# A nanobody against the helical face of an RsbRD N-terminal domain protein

The target was an RsbT co-antagonist protein RsbRD N-terminal domain-containing protein from Desulfobacterales, and the sequence used may represent one domain of it. The binding site was a largely helical surface, with a nonpolar centre flanked by charged side chains.

Target sequence: MDSYEAFIAFSQSEKIKSALIWISHSLEQLSSFSAGEKQGAEKIIRTLLGMIAHETHLSRRLARGETWKEVAKHIDQAMVMIYSGVPQEATFHLTRALTQVTSISHESMSVLKEKGFFENEE

The binder was a 117-residue nanobody, numbered here sequentially rather than by an antibody scheme.

Starting sequence: EVQLVESGGGLVQPGGSLRLSCAASGGTLSNSIIGWFRQAPGKEREFVAAIKAENGVAAYADSVKGRFTISADNSKNTAYLQMNSLKPEDTAVYYCAKTRKYGYSDWGQGTLVTVSS

In silico complex, binder last:
Amino acid sequence: MDSYEAFIAFSQSEKIKSALIWISHSLEQLSSFSAGEKQGAEKIIRTLLGMIAHETHLSRRLARGETWKEVAKHIDQAMVMIYSGVPQEATFHLTRALTQVTSISHESMSVLKEKGFFENEE
Amino acid sequence: EVQLVESGGGLVQPGGSLRLSCAASGGTLSNSIIGWFRQAPGKEREFVAAIKAENGVAAYADSVKGRFTISADNSKNTAYLQMNSLKPEDTAVYYCAKTRKYGYSDWGQGTLVTVSS
């Protein structure tokens, strides 16, 4: 993994990681909403998850690695569940995506440290 | 407007198999999620399985995992639901549906599946 690939992988994985956490929290809150509120909230969650799916496909194209393929698969599975009216089933798939994107973040940060990008001499 | 037509329903004994088809006209399936839903008499319509036609990524309700397989043939503009090891509780009208940008908006008329001795 060269420095360019590591920067892209780190930047994208941190962004996607944060978004997955926010989406998962939002899904947990659906149980506290009225039926009409749930419907509106689900539409927003689907929109955000679609944006995350796009970012993941972009990451596959810009930063080579099989792990991005698995992240994209799990995000797609979560999307299928939310669209299908079973958003509670999406959480399992989002957790798996989060695990893998966290691994990408850790690996890419390690490469950047090894190449001297985060040296603090104080 | 996309038109979806289900076929392949019928009467089958427990443990038997059926294959449902969902043929689309007036639009393509290749940019959509295609889902199968079912509604038993007196019950709410429930999710069965769905597939993202673009890449073949599928997901299933827990009640059908390992027994049902969803697939899509983009060249025939058709989705399929292979149903194996059928049980009486699988008796329902099965609907296929297709997403647009933010939800399932195109629905078929349904095909009846009856699982009975």
């Amino acid at each position: 993994m060269d420095s360019y690939e590591a920067f892209i992988a780190f930047s994208q994985s941190e962004k996607i990681k944060s978004a997955l956490i926010w989406i998962s929290h939002s899904l947990e809150q659906l149980s506290s909403f009225s039926a009409g509120e749930k419907q509106g909230a689900e539409k927003i969650i689907r929109t955000l998850l679609g944006m995350i799916a796009h970012e993941t496909h972009l990451s596959r194209r810009l930063a080579r690695g099989e792990t991005w393929k698995e992240v994209a698969k799990h995000i797609d599975q979560a999307m299928v569940m939310i669209y299908s009216g079973v958003p509670q089933e999406a959480t399992f798939h989002l957790t798996r995506a989060l695990t893998q994107v966290t691994s990408i973040s850790h690996e890419s940060m390690s490469v950047l440290k090894e190449k001297g990008f985060f040296e603090n001499e104080e | 407007e996309v038109q979806l037509v289900e076929s392949g329903g019928g009467l089958v004994q427990p443990g038997g198999s059926l294959r449902l088809s969902c043929a689309a006209s007036g639009g393509t399936l290749s940019n959509s999620i295609i889902g199968w839903f079912r509604q038993a008499p007196g019950k709410e319509r429930e999710f069965v399985a769905a597939i993202k036609a673009e890449n073949g990524v599928a997901a299933y309700a827990d009640s059908v995992k390992g027994r049902f397989t969803i697939s899509a043939d983009n060249s025939k503009n058709t989705a399929y639901l292979q149903m194996n090891s059928l049980k009486p509780e699988d008796t329902a009208v099965y609907y296929c549906a297709k997403t647009r940008k933010y939800g399932y908006s195109d629905w078929g008329q349904g095909t009846l599946v009856t699982v009975s001795s």

All structures and binding outcomes were computed predictions, and none was tested by experiment.

In the starting model, the binder's CDR1 residue Ile33 rested on target Val80 and Tyr83, while framework Phe47 covered target Met81, Ser84 and Val86. CDR2 engaged target Asp76 and Gln77, and CDR3 reached target Arg46, Tyr83 and Ser84. Each mutant was made from and compared with the parent sequence, meaning the best design up to that point.

## The surface around target Val80

A50D+V57Y+Y102G came out far behind in the prediction. In the parent sequence, Ala50 had grazed target Val80 and Ser84, Val57 had lain against target Asp76 and Gln77, and Tyr102 had made a backbone hydrogen bond with target Arg46. The mutant could not be placed reliably. A carboxylate beside a nonpolar surface may have been costly, but its effect was not isolated.

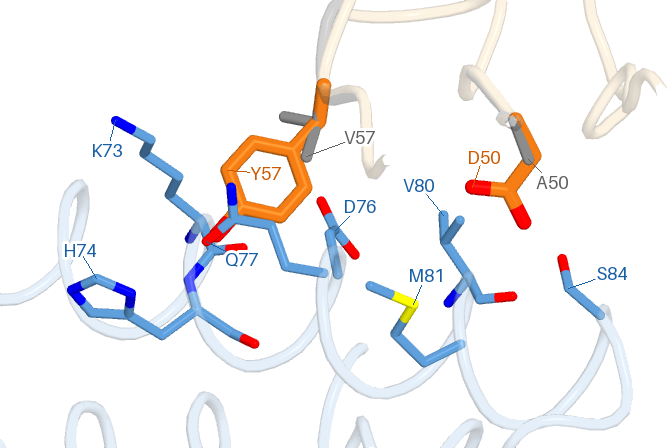
V57Y+A50D laid onto the parent's pose, with old side chains gray, new ones orange and target residues, including Asp76, Gln77, Val80 and Ser84, blue. These views use one predicted model apiece and draw its polar contacts as dashes; only those that persist from model to model count as bonds in the text.

Predicted affinity was much lower for I33Y+A50K. No dependable pose showed what became of the binder's Ile33 packing on target Val80 and Tyr83. Both changes added bulk and polarity near Val80, so crowding was a plausible cause.

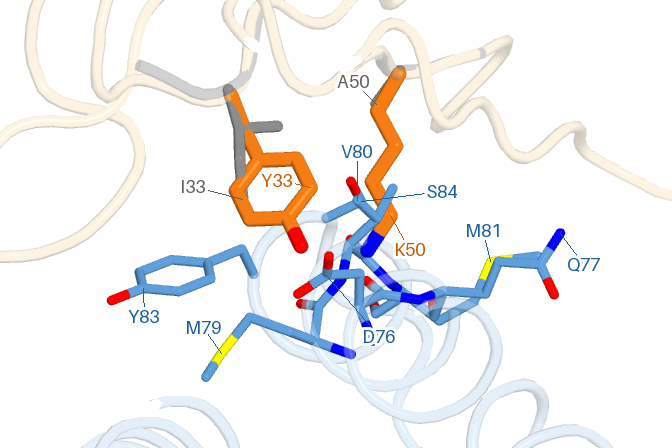
I33Y+A50K laid onto the parent's pose, near target Val80, Tyr83 and Ser84.

K52R+K101G was predicted to weaken binding. Binder Lys52 had formed a salt bridge with target Asp76, and binder Lys101 a backbone hydrogen bond with target Tyr83. Arginine keeps the charge and glycine keeps the backbone groups, but the mutant's placement was too uncertain to tell whether either bond survived.

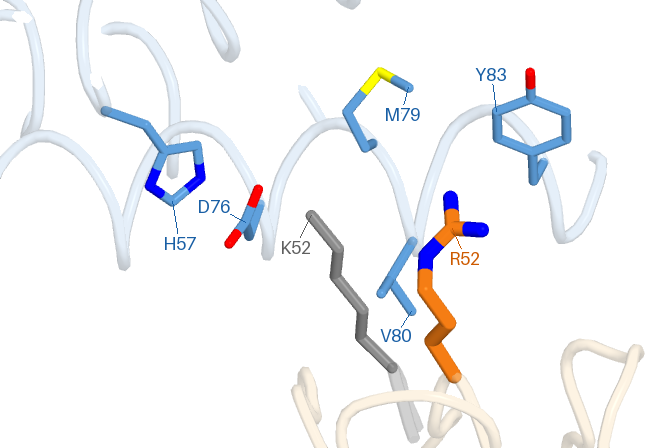
K52R with target residues including Asp76, Met79 and Val80.

The I33F+A50E mutant fell far behind in the prediction and had no convincing pose. Phenylalanine preserved the nonpolar character of binder position 33 but may have been too large against target Val80 and Tyr83. Alternatively, glutamate may have buried a charge where alanine had fitted.

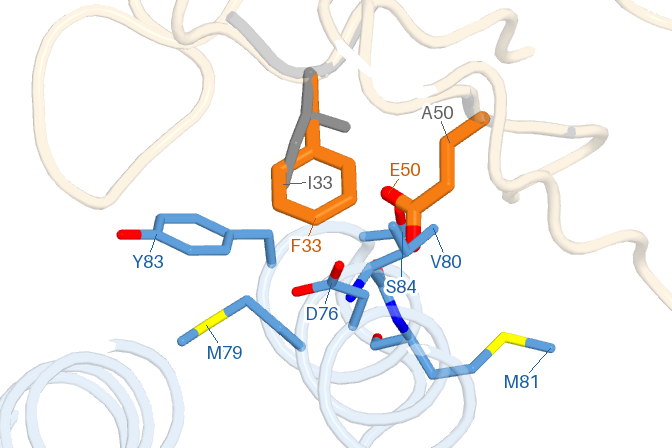
I33F+A50E laid onto the parent's pose, near target Val80, Tyr83 and Ser84.

## The loops around target Tyr83 and Asp76

For Y102I+Y104L, predicted affinity was far lower. Binder Tyr104 had packed against target Tyr83 and Ser84 and hydrogen-bonded to the latter, whereas the Tyr102 bond to target Arg46 involved backbone. Leucine offers neither ring nor hydroxyl, which made position 104 the likelier cause, although no reliable complex was available to support this.

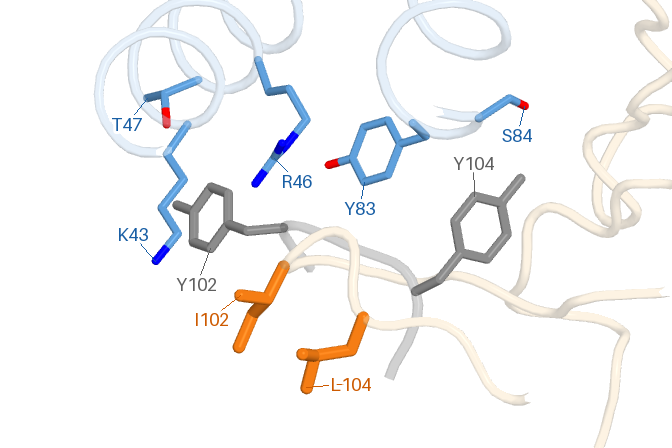
Y102I+Y104L with target residues including Arg46, Tyr83 and Ser84.

A50S+G103V was predicted to weaken binding greatly. Binder Ala50 had only brushed target Val80 and Ser84, as Gly103 had brushed target Tyr83, and the mutant found no settled position. Such light contacts did not explain the loss, though valine might have restricted the CDR3 backbone.

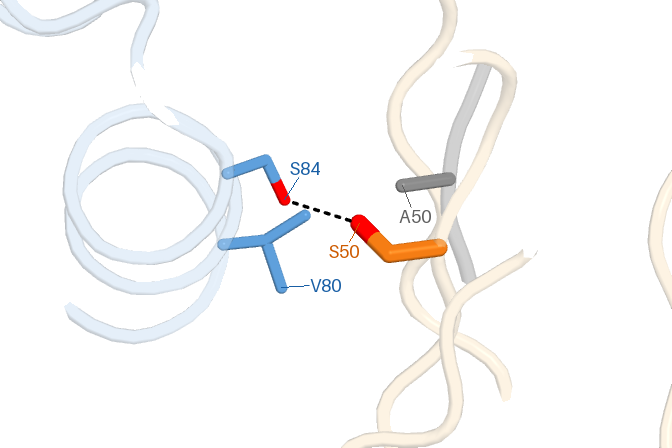
A50S beside target Val80 and Ser84.

K52Q+Y102N left predicted affinity about the same. Binder Gln52 gave up the salt bridge and merely skimmed target Asp76 and Val80. Binder Asn102 lost the backbone hydrogen bond, keeping faint contact with target Arg46 and Tyr83. Neither original bond therefore seemed essential, but the changes were not retained.

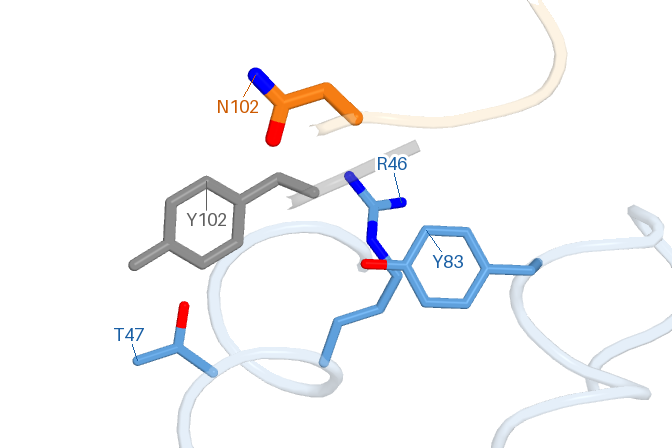
Y102N with target Arg46, Thr47 and Tyr83.

With I33V+V57K, the binder came out far behind in the prediction. Its pose was unresolved. Valine may have been too short to maintain the packing on target Val80 and Tyr83. Lysine, although opposite in charge to target Asp76, may have fitted poorly where the compact binder Val57 had sat.

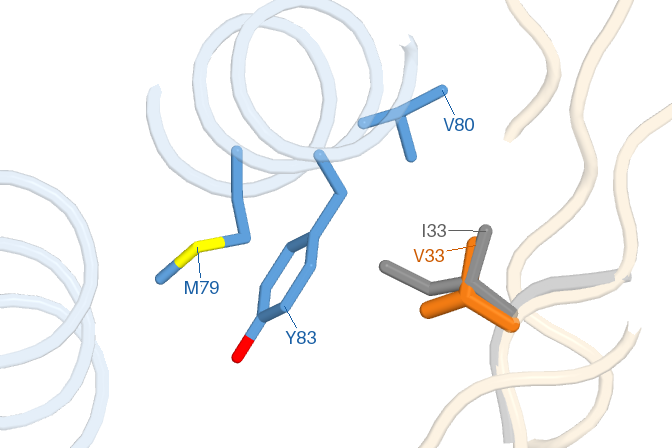
I33V laid onto the parent's pose, with target Met79, Val80 and Tyr83.

Predicted affinity was much lower with I33L+K52Q, and no trustworthy complex emerged. Because Gln52 had been tolerated alongside Asn102 in the binder, suspicion fell on leucine's different branching against target Val80 and Tyr83, or on the combination of changes.

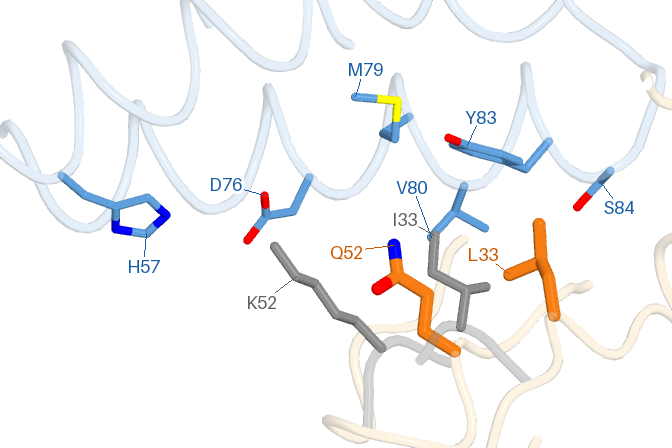
I33L+K52Q with target residues including Asp76, Val80 and Tyr83.

A58G+G103R came out ahead in the prediction and became the parent sequence. Binder position 58 kept its backbone hydrogen bond with target Gln77, and Arg103, like the glycine before it, made only glancing contact with target Tyr83. These unchanged contacts did not account for the gain.

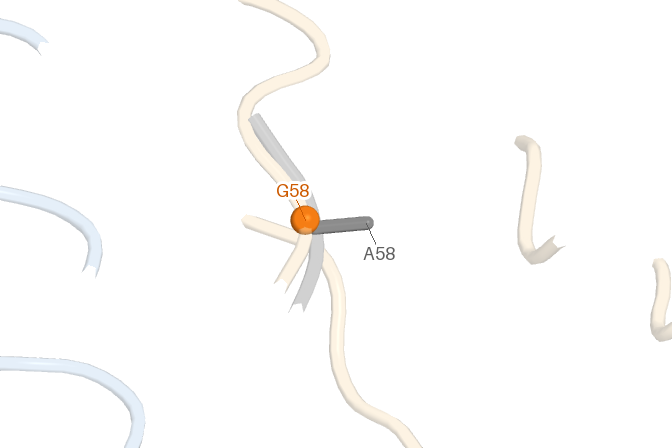
A58G, with no target residue near enough to be drawn.

I33L+Y102F made no appreciable difference to predicted affinity and was not kept. Binder Leu33 packed on target Val80 and Tyr83 as isoleucine had, so leucine was acceptable in this background. Binder Phe102 only brushed target Arg46 and Tyr83, whereas the parent's tyrosine had a backbone hydrogen bond with the former and packed against the latter.

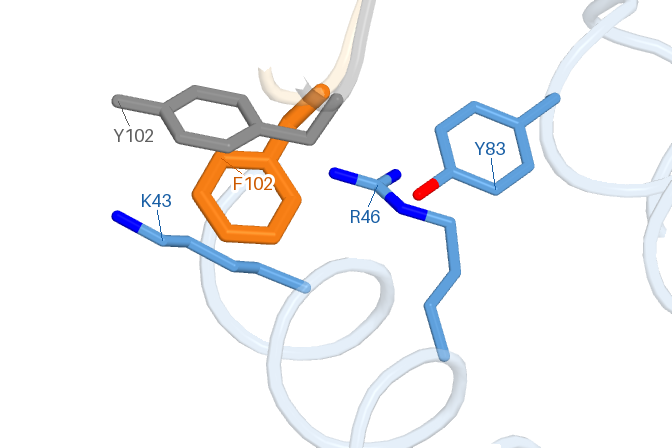
Y102F with target Lys43, Arg46 and Tyr83.

## CDR3, CDR1 and the surface from target Arg46 to Tyr83

K101G+Y102D was predicted to strengthen binding, and both changes were carried forward. Binder Asp102 no longer packed on target Tyr83, but it formed salt bridges with target Lys43 and Arg46 and kept the backbone hydrogen bond with Arg46. Binder Gly101 lost its backbone bond with target Tyr83. Matching an acid to this basic patch probably supplied the gain, although glycine may have helped the loop adjust.

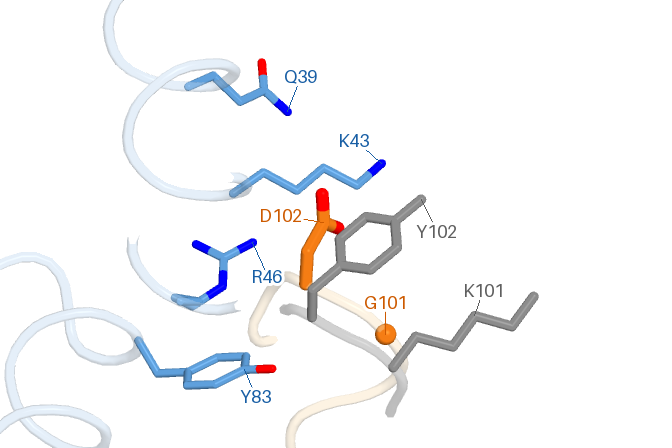
K101G+Y102D with target Gln39, Lys43, Arg46 and Tyr83.

Predicted affinity was higher for I34V+T99S+S105G, which became the parent sequence. Binder Ser99 packed against target Tyr83, which threonine had scarcely reached, while binder positions 34 and 105 had no persistent target contact before or after. Binder Arg100, Gly101 and Arg103 gained backbone hydrogen bonds with Tyr83. This suggested that CDR3 had settled around the target tyrosine, though no single change could be credited.

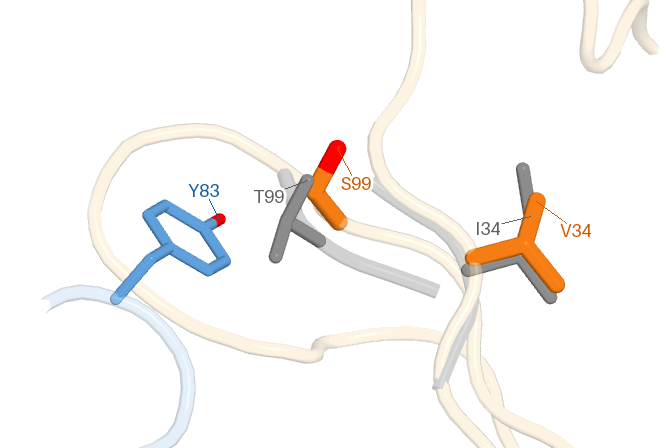
I34V+T99S with target Tyr83.

The D102G+Y104S mutant came out far behind in the prediction. Neither new residue held contact with the target, so the salt bridges to target Lys43 and Arg46 disappeared, as did the tyrosine's grip on target Tyr83 and Ser84. Binder Ser99 also lost its packing on Tyr83, and Arg100 and Gly101 their backbone bonds to it. The replaced side chains, singly or together, appeared to have anchored the loop.

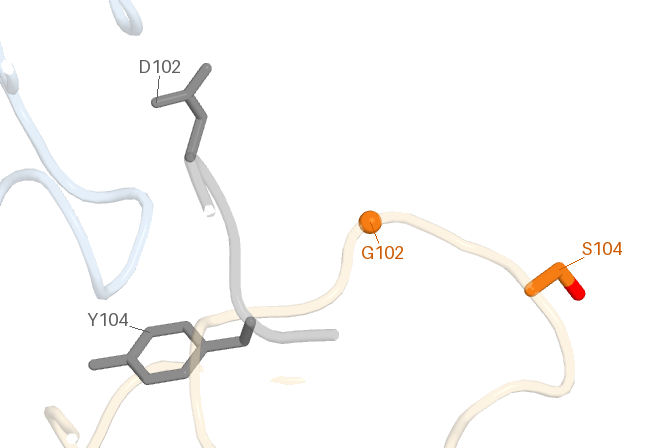
D102G+Y104S, with the parent laid onto the mutant's pose and no target residue near enough to be drawn.

G101S+D102Q lowered predicted affinity. Binder Gln102 still lay against target Lys43 and hydrogen-bonded to target Arg46, but a neutral amide could not form salt bridges. Binder Ser101 lost the backbone bond with target Tyr83. The result was consistent with a preference for negative charge at position 102, although the serine could also have contributed.

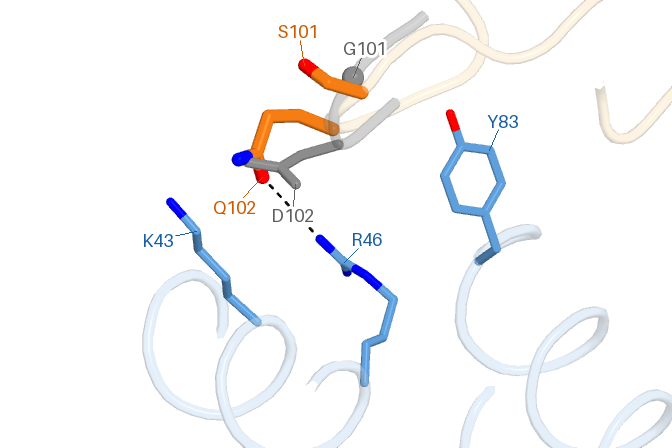
G101S+D102Q with target Lys43, Arg46 and Tyr83.

S30R+I33L came out roughly level in the prediction and was not adopted. Binder position 30 had no lasting target contact in either form, and Leu33 preserved the packing on target Tyr83. Elsewhere, binder Ala59 gained packing on target Val80, and binder Asp62 gained packing and a backbone hydrogen bond with target Glu89. Binder Arg100 lost its backbone bond with target Tyr83, while Asp102 lost its packing on target Lys43 and its salt bridge with target Arg46. These shifts may have cancelled out.

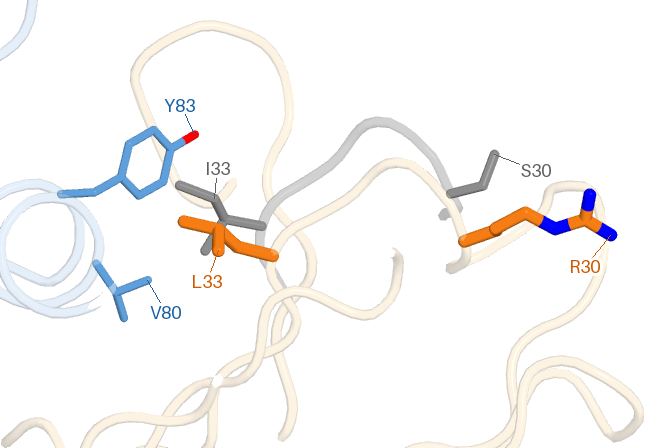
S30R+I33L with target Val80 and Tyr83.

## The interface as a whole

The best design carried I34V+A58G+T99S+K101G+Y102D+G103R+S105G. It came out far ahead of the starting sequence in the prediction, although confidence in its modelled interface was only moderate.

Final sequence: EVQLVESGGGLVQPGGSLRLSCAASGGTLSNSIVGWFRQAPGKEREFVAAIKAENGVGAYADSVKGRFTISADNSKNTAYLQMNSLKPEDTAVYYCAKSRGDRYGDWGQGTLVTVSS

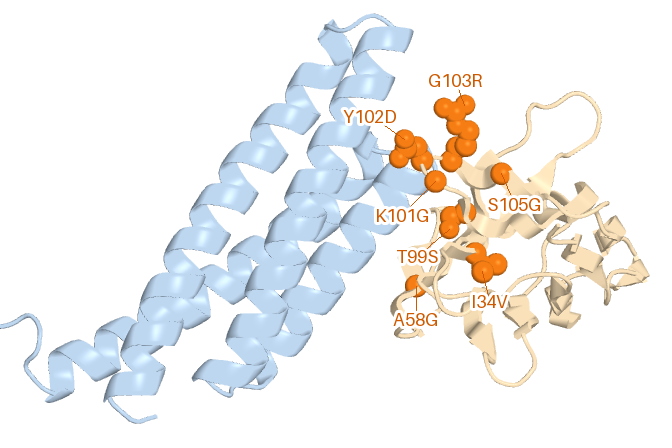
The final complex, with the target pale blue, the binder pale orange and side chains that differ from the start as orange spheres.

The predictions favored a CDR3 that met target Lys43 and Arg46 with an acid, Asp102, and laid an aromatic, hydrogen-bonding Tyr104 against target Tyr83 and Ser84. Small residues at binder positions 99, 101 and 105 accompanied backbone bonding to Tyr83. Binder Gly58 and Arg103 were favored as a pair, for no evident reason.

At the centre, the models favored a medium aliphatic side chain at binder position 33, with leucine replacing isoleucine only in some backgrounds. Binder Phe47, Val57 and Ala59 supplied further packing, while Lys52 and Asn55 made polar contacts with target Asp76, although the salt bridge appeared dispensable in one mutant.

The predictions disfavored mutants with polar or charged replacements for binder Ala50, aromatic residues or valine at position 33, larger residues at position 57, or loss of Tyr104. Since each of these came with other changes, they remained inferred preferences rather than isolated effects.